# Residue substitutions in a minibinder against a bacterial methyltransferase

Target, a bacterial methyltransferase: MKNNVKEKFNAHASQYDEQRRKLIPCFFDFYSIPVSLLHFPKKTLRILDMGAGTGLFSSFVKEKYPDAHFTLIDVSDQMLEKAKERFKNEQHIEFIVSDITSYKFEHSFDIVISSLAIHHLEDEQKQKLYEQIYDLLHTGGIFINADQVLGPSSIIEELYKKDWSERIAASGLTHEQIEAAHERTKLDKMATLHDQLNWLTASGFSTVDCIYKFFNFVVMYAQK

Starting binder: MSPREFFEDILYYQIIKRVLRQRGRDVRAARAGYLRIMEEGARTGDPDETFDAIMDLKDEFLGMTDEEYAEIFEEYLREVFEEFFFYGFRRFR

A model of the two together, with the target as the first chain:
Amino acid sequence: MKNNVKEKFNAHASQYDEQRRKLIPCFFDFYSIPVSLLHFPKKTLRILDMGAGTGLFSSFVKEKYPDAHFTLIDVSDQMLEKAKERFKNEQHIEFIVSDITSYKFEHSFDIVISSLAIHHLEDEQKQKLYEQIYDLLHTGGIFINADQVLGPSSIIEELYKKDWSERIAASGLTHEQIEAAHERTKLDKMATLHDQLNWLTASGFSTVDCIYKFFNFVVMYAQK
Amino acid sequence: MSPREFFEDILYYQIIKRVLRQRGRDVRAARAGYLRIMEEGARTGDPDETFDAIMDLKDEFLGMTDEEYAEIFEEYLREVFEEFFFYGFRRFR
């Protein structure tokens, strides 16, 4: 009987969501993989979300570590107001409106996460930030960056852009939504995956790898 | 259990928490139940048993039909996806 409930639930839930899944098929993997890989034995961790936005990535990590202390930093007070609403009545969450490249933290962290934020920085700023993250982590601490990367060549970058354009064209999004998405990508300062893994290694991380890649969407993992 | 199945269980629970908060109800008992379910699920590795246990939690705390819950889940996925798409791609301002 419970298997019948799951079938009914899945049939009901899947109709609308299928078009969205086709537009960004990596969405579930992009968040589920980093959350599933976090295995810390202590219950009271310190977790930093760099460029936290609305707090979406932190919300998934928090369900695994509900007693952890979260610090969410973002330059946008508007985005952090949405994060405050998301975490209304939650404990152990701190919000900082500041530039992530210049803020001085007063303590170390067990985990640093970031999603779709670091690609806004210039290459030199990315490198300095990775050095800072290394210094902020306790030994054995983990940095996870779920982000977009530049294709390694103009040919590959054009393949990424073509795939994106075809998915948007097939998406059912309104013209206004499509235009807004294109406008957002014009200011990207993405670096290649290769350069970023090298910068993480040069910062001192002992284990550095890309643990997930779907076209230009990646999850980078670095352990101190 | 796969990372996808584990993540879906997080989403199922977040809906329970959201509805309890909307009703002005305390979430601590539901959270304790959820954490126990996920701990057992990690031990057994049985995703169907874990899903069934979360649905029992939904019945206990929300008392809503599976159809009502599925509609809320579909709506929640839309919100989370749009948040990812429209706010996750913000590059400036």
């Amino acid at each position: 009987m419970k298997n019948n409930v799951k079938e009914k639930f899945n049939a009901h839930a899947s109709q609308y969501d299928e078009q969205r899944r086709k537009l960004i098929p990596c969405f579930f993997d992009f968040y589920s993989i980093p959350v599933s890989l976090l295995h810390f034995p202590k219950k009271t961790l310190r977790i930093l979300d760099m460029g936290a936005g609305t707090g979406l990535f932190s919300s998934f990590v928090k369900e695994k570590y509900p007693d952890a202390h979260f610090t969410l930093i973002d330059v946008s007070d508007q985005m952090l107001e949405k994060a405050k609403e998301r975490f209304k009545n939650e404990q152990h969450i701190e919000f900082i409106v500041s530039d992530i490249t210049s803020y001085k933290f007063e303590h170390s962290f067990d985990i640093v996460i970031s999603s779709l934020a670091i690609h806004h920085l210039e290459d030199e700023q990315k490198q300095k930030l990775y050095e800072q993250i290394y210094d902020l982590l306790h030994t054995g601490g983990i940095f996870i960056n779920a982000d977009q990367v530049l294709g390694p060549s103009s040919i590959i970058e054009e393949l990424y852009k073509k795939d994106w354009s075809e998915r948007i064209a097939a998406s059912g999004l309104t013209h206004e939504q499509i235009e807004a998405a294109h406008e957002r990508t014009k200011l990207d300062k993405m670096a290649t995956l290769h350069d970023q893994l090298n910068w993480l290694t040069a910062s001192g991380f002992s284990t550095v790898d890309c643990i997930y890649k779907f076209f230009n969407f990646v999850v980078m993992y670095a352990q101190k | 259990m796969s990372p996808r199945e584990f993540f879906e269980d997080i989403l199922y629970y977040q809906i329970i928490k959201r509805v309890l908060r909307q009703r002005g109800r305390d979430v601590r008992a539901a959270r304790a139940g959820y954490l126990r379910i996920m701990e057992e699920g990690a031990r057994t590795g049985d995703p169907d048993e874990t899903f069934d246990a979360i649905m029992d939690l939904k019945d206990e705390f929300l008392g809503m039909t599976d159809e009502e819950y599925a509609e809320i889940f579909e709506e929640y996925l839309r919100e989370v996806f749009e948040e990812f798409f429209f706010y996750g791609f913000r590059r400036f301002r």

All structures and effects described here are model predictions, and none has been tested experimentally.

## 1. F51R/E67I/R90F

Binder Phe51 packs on target Lys6 and Phe9, and Glu67 grazes target His12. Binder Arg90 rests on target Met79 and forms a backbone hydrogen bond to His120. The F51R/E67I/R90F variant's predicted affinity increases, and it becomes the parent.

Arg51 and Ile67 make no steady contact, while Phe90 packs on target Trp164, Ala181, Arg184 and Thr185. This largely nonpolar patch plausibly suits an aromatic ring, although no substitution is isolated.

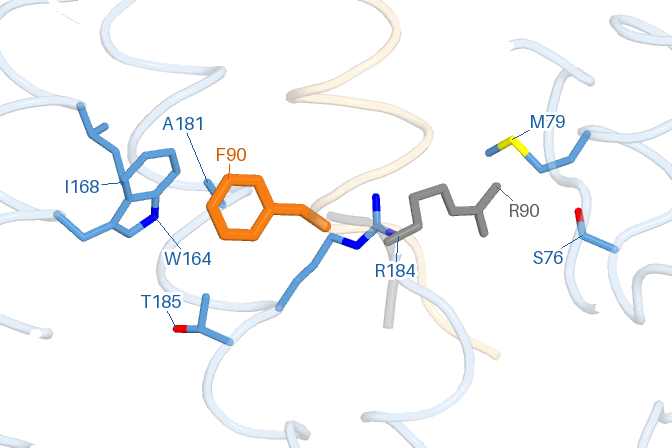
R90F near target Trp164, Ala181 and Arg184, with the old side chain gray, the new one orange and target residues blue. These views use one predicted model apiece and draw its polar contacts as dashes; the discussion ignores those that don't recur across predictions.

## 2. F6Y/P47A/E83D

Binder Phe6 lies against target Val35, Ser36 and Lys64, and Pro47 has no lasting contact. Binder Glu83 touches target Thr54 and Leu56, hydrogen-bonding to the threonine and forming a salt bridge with Arg86. Following F6Y/P47A/E83D, modelled binding is enhanced, and all three are carried forward.

Tyr6 and Asp83 keep their predecessors' partners, and Ala47 stays clear of the target. Small shifts appear elsewhere, but the contacts do not readily explain the gain.

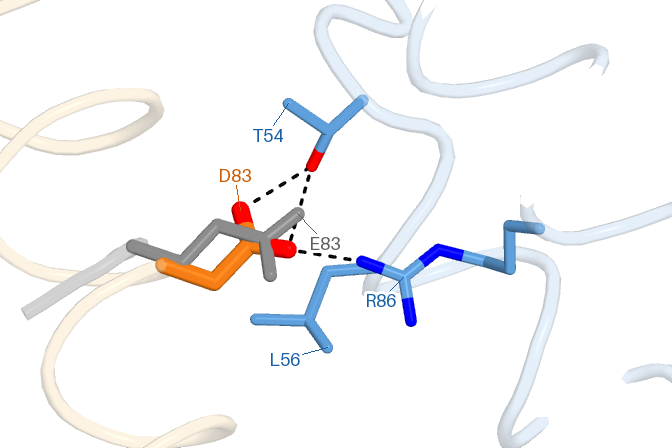
E83D with target Thr54, Leu56 and Arg86.

## 3. Q14M/K58I/E74W

Binder Gln14 packs on target Phe60 and Glu63 and hydrogen-bonds to Glu63 and the Ser59 backbone. Binder Lys58 makes no steady contact, and Glu74 brushes target His12 and Tyr16. For Q14M/K58I/E74W, the model expects binding to fall, so the parent is retained.

Met14 covers the same site without the hydrogen bonds, Trp74 meets target Tyr16, and Ile58 remains uninvolved. Lost polar contacts may contribute, but the cost cannot be assigned to one substitution.

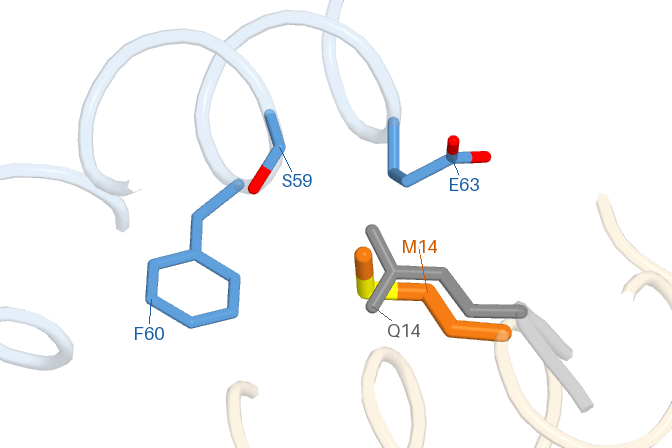
Q14M with target Ser59, Phe60 and Glu63.

## 4. Y12L/Y13R/L77Q

Binder Tyr12, Tyr13 and Leu77 pack on target Phe9, Glu63 and Phe28, respectively. Introducing Y12L/Y13R/L77Q sharply decreases predicted affinity, and the variant is discarded.

The model cannot place this binder reliably, so its contacts are unknown. A polar amide may be a poor replacement for leucine against target Phe28, though either tyrosine substitution could also be responsible.

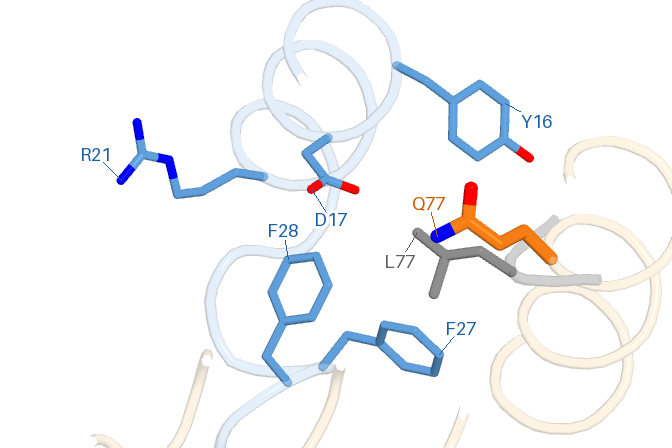
L77Q near target Arg21, Phe27 and Phe28.

## 5. V80Y

Binder Val80 sits against target Phe27 and Leu56. With V80Y, the binder is expected to bind less avidly, and valine is kept.

Tyr80 reaches further, adding target Tyr31 and Phe60 and a hydrogen bond to the Phe27 backbone. However, binder Phe84 loses target Ile24, and binder Tyr6 loses target Ser36. The larger ring probably displaces its neighbours, offsetting its own new contacts.

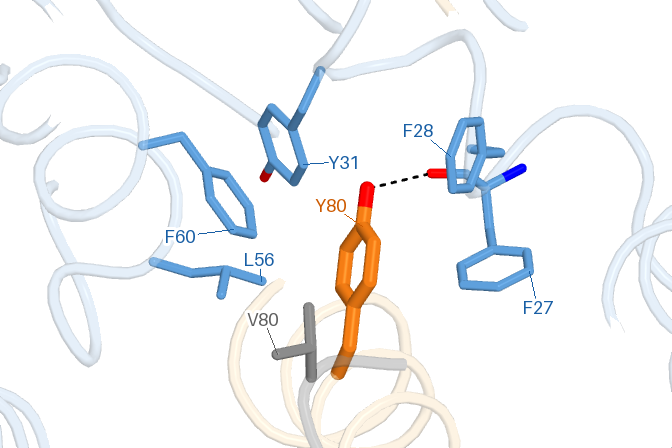
V80Y among target Phe27, Tyr31, Leu56 and Phe60.

## 6. R31Y

Arg31, in the binder's second helix, leans on target Pro66. The R31Y variant's computed affinity decreases steeply, leaving the parent in place.

No dependable pose emerges. Such a modest contact hardly explains the loss, but the positive charge may matter near target Glu63.

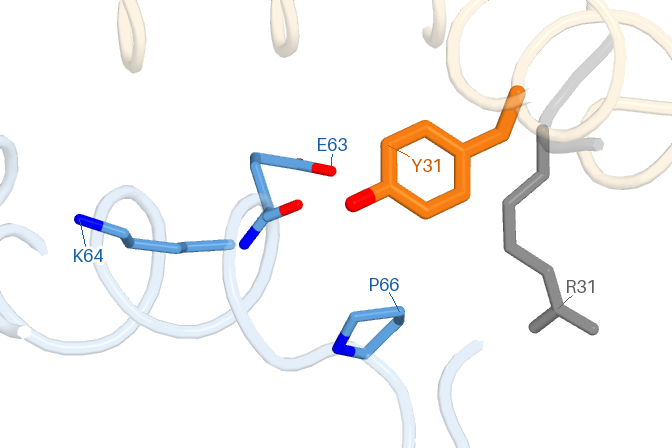
R31Y near target Glu63, Lys64 and Pro66, with the variant laid onto the parent's pose.

## 7. Y69F

Binder Tyr69 packs on target Phe9. Following Y69F, predicted binding is essentially unaltered, and the substitution is not adopted.

Phe69 only skims target Phe9, suggesting that neither the hydroxyl nor close packing here contributes much.

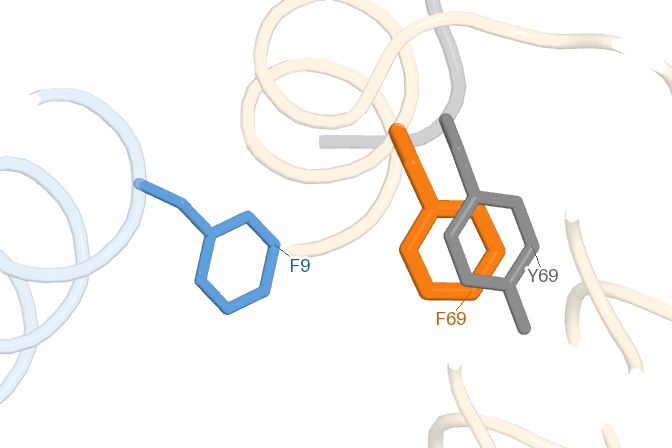
Y69F with target Phe9.

## 8. R4Y/L11V/D66M

Binder Arg4 packs on target Phe28, close to the like charge of target Arg21. Binder Leu11 and Asp66 touch target Phe60 and Val5, respectively. For R4Y/L11V/D66M, the model expects binding to fall substantially, and the parent stands.

The binder's placement becomes too uncertain to interpret. Valine is shorter than leucine and less suited to helices, so it might weaken packing on target Phe60, but the three effects are inseparable.

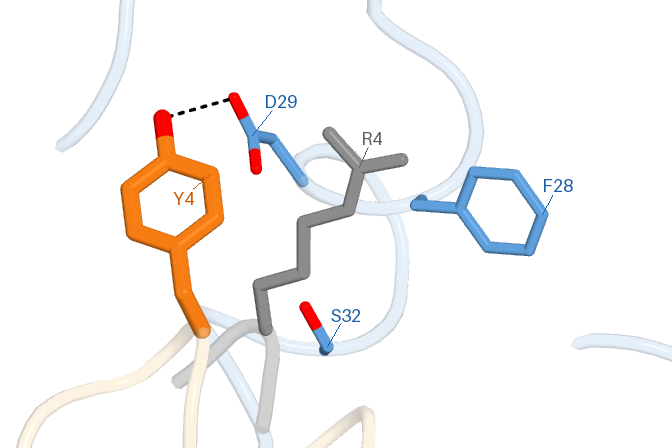
R4Y near target Phe28, Asp29 and Ser32.

## 9. R31D

This substitution reverses the charge of binder Arg31, which contacts target Pro66. Introducing R31D greatly decreases modelled affinity, so arginine stays.

Asp31 makes no stable contact. Binder Tyr13 also loses target Glu63, and Gln14 loses its hydrogen bond to that residue. Since tyrosine fares badly too, arginine's charge or long, flexible chain may help seat the binder at this acidic edge.

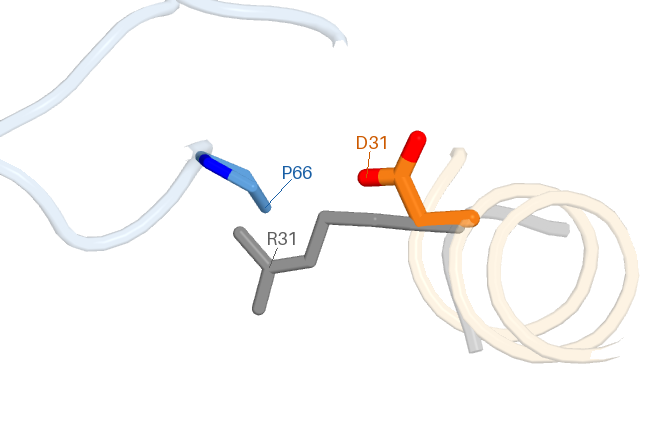
R31D with target Pro66.

## 10. E82Y

Binder Glu82 makes only glancing contact with target Arg20. With E82Y, the binder is predicted to bind much as before, and the parent is unchanged.

Tyr82 finds no consistent partner, so this position probably contributes little to the interface.

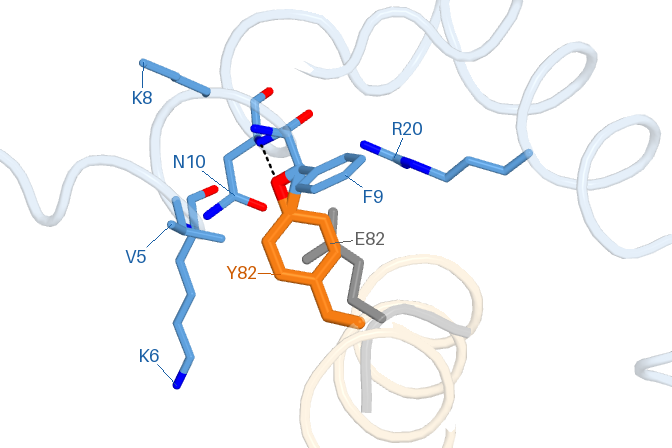
E82Y with target Lys6, Phe9 and Arg20.

## 11. Q14E

Binder Gln14 hydrogen-bonds to target Glu63 and the Ser59 backbone, and packs on Phe60. The Q14E variant's predicted affinity decreases markedly, and glutamine is retained.

Glu14 loses both hydrogen bonds and places a negative charge beside target Glu63. Because its shape is nearly unchanged, repulsion and the loss of a hydrogen-bond donor are the likely causes.

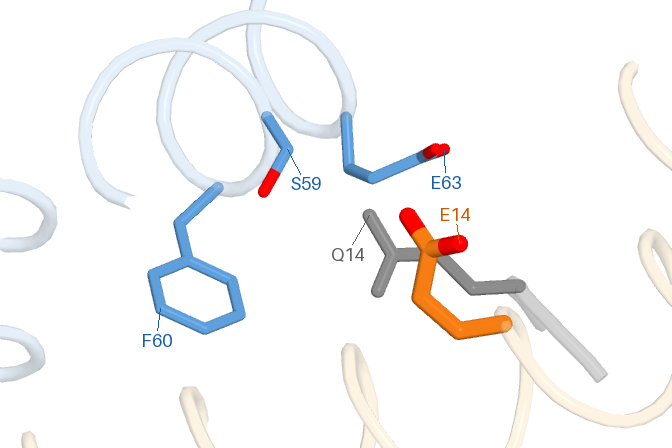
Q14E with target Ser59, Phe60 and Glu63.

## 12. Q14M/Y69F/R78D

In the parent, Gln14 bonds to target Ser59 and Glu63, Tyr69 meets target Phe9, and Arg78 grazes target Tyr16. Following Q14M/Y69F/R78D, computed binding is about the same, and nothing is carried forward.

Met14 packs on target Ser59, Phe60 and Glu63, Phe69 draws away from target Phe9, and Asp78 forms a salt bridge with target Arg20. Either methionine is tolerated, implicating the other substitutions in variant 3, or the new bridge compensates for it.

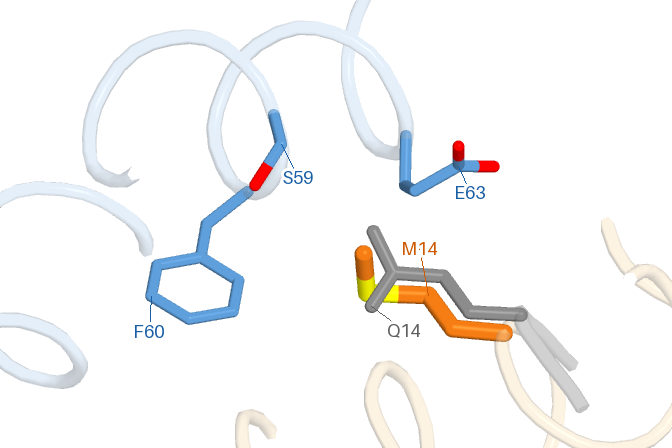
Q14M with target Ser59, Phe60 and Glu63.

## 13. Q14H/F86M/F92M

Binder Gln14 engages target Ser59, Phe60 and Glu63, Phe86 packs on target Leu173, and Phe92 on target Ala180 and Arg184. For Q14H/F86M/F92M, the model expects binding to fall sharply, and the variant is set aside.

His14 still hydrogen-bonds to target Glu63 but loses Phe60 and the bond to Ser59. Met86 moves to target Gln177, and Met92 disengages. Reduced nonpolar packing at any of these sites could underlie the decline.

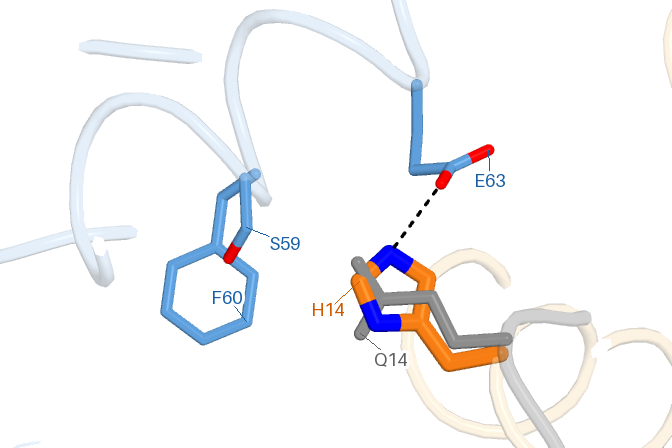
Q14H with target Ser59, Phe60 and Glu63.

## 14. F7L

Binder Phe7 packs among target Phe28, Tyr31, Ser32 and Phe60. Introducing F7L increases predicted affinity, and this variant becomes the parent.

Leu7 keeps target Phe28 and Phe60 and reaches Phe27, giving up Tyr31 and Ser32. Elsewhere, binder Glu74 gains a salt bridge with target Arg21. A smaller aliphatic side chain may fit this aromatic cluster better and let the binder settle.

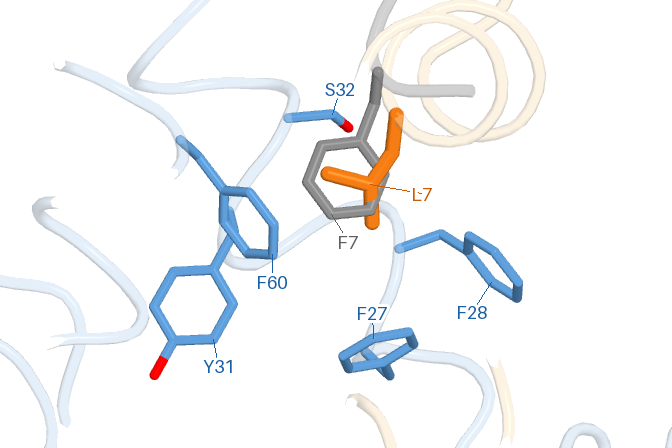
F7L among target Phe27, Phe28, Tyr31 and Phe60.

## 15. S2T/I67E/F92Y

Binder Ser2 and Ile67 have no steady partners, while Phe92 packs on target Arg184. With S2T/I67E/F92Y, the binder is expected to bind far less avidly, and the parent is kept.

Thr2 stays free, Glu67 forms a salt bridge with target Lys8, and Tyr92 only brushes target Met79 and Arg184. Binder Tyr6 also loses target Ser32 and Ser36. Both variants replacing Phe92 loosen its packing and fare poorly, hinting that it matters, though neither isolates it.

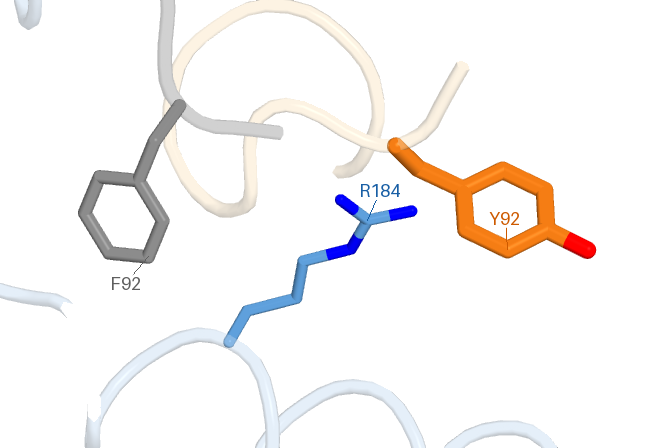
F92Y with target Arg184, with the parent laid onto the variant's pose.

## The final design and the target's preferences

Variant 14 is the best overall. It carries F6Y/F7L/P47A/F51R/E67I/E83D/R90F, has a confidently modelled interface, and is predicted to bind far better than the starting design.

Final binder: MSPREYLEDILYYQIIKRVLRQRGRDVRAARAGYLRIMEEGARTGDADETRDAIMDLKDEFLGMTDIEYAEIFEEYLREVFEDFFFYGFFRFR

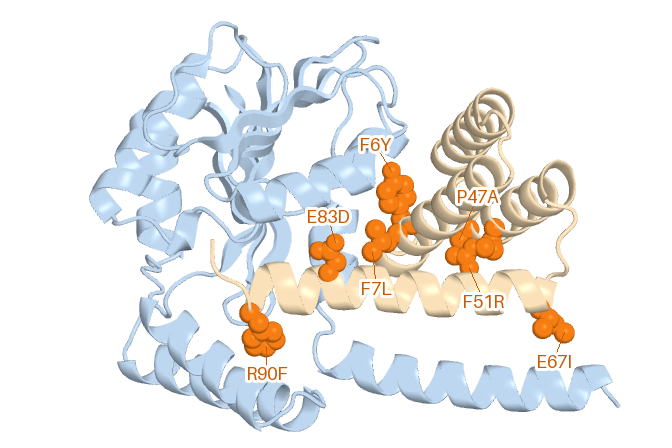
The final complex, with the target pale blue, the binder pale orange and side chains that differ from the start shown as orange spheres.

The predictions favor a hydrophobic core supplied by the binder's first and fourth helices. Binder Leu7, Leu11, Leu77 and Val80 cover target Phe27, Phe28, Leu56 and Phe60, with leucine preferred to phenylalanine at position 7 and valine to tyrosine at position 80. Binder Phe81, Phe84, Phe85, Phe89 and Phe90 spread aromatic packing from target Ile24 and Leu116 to Trp164 and Ile168, although none is tested alone.

Around this core, the modelled interface pairs binder Gln14 and Lys17 with target Glu63, and binder Asp83 with target Thr54 and Arg86. Arginine is favored at binder position 31, whereas positions 69 and 82 tolerate the substitutions tried. The predictions argue against acidic residues at binder positions 14 and 31, extra bulk in the core at positions 7 and 80 and, more tentatively, replacing Phe92.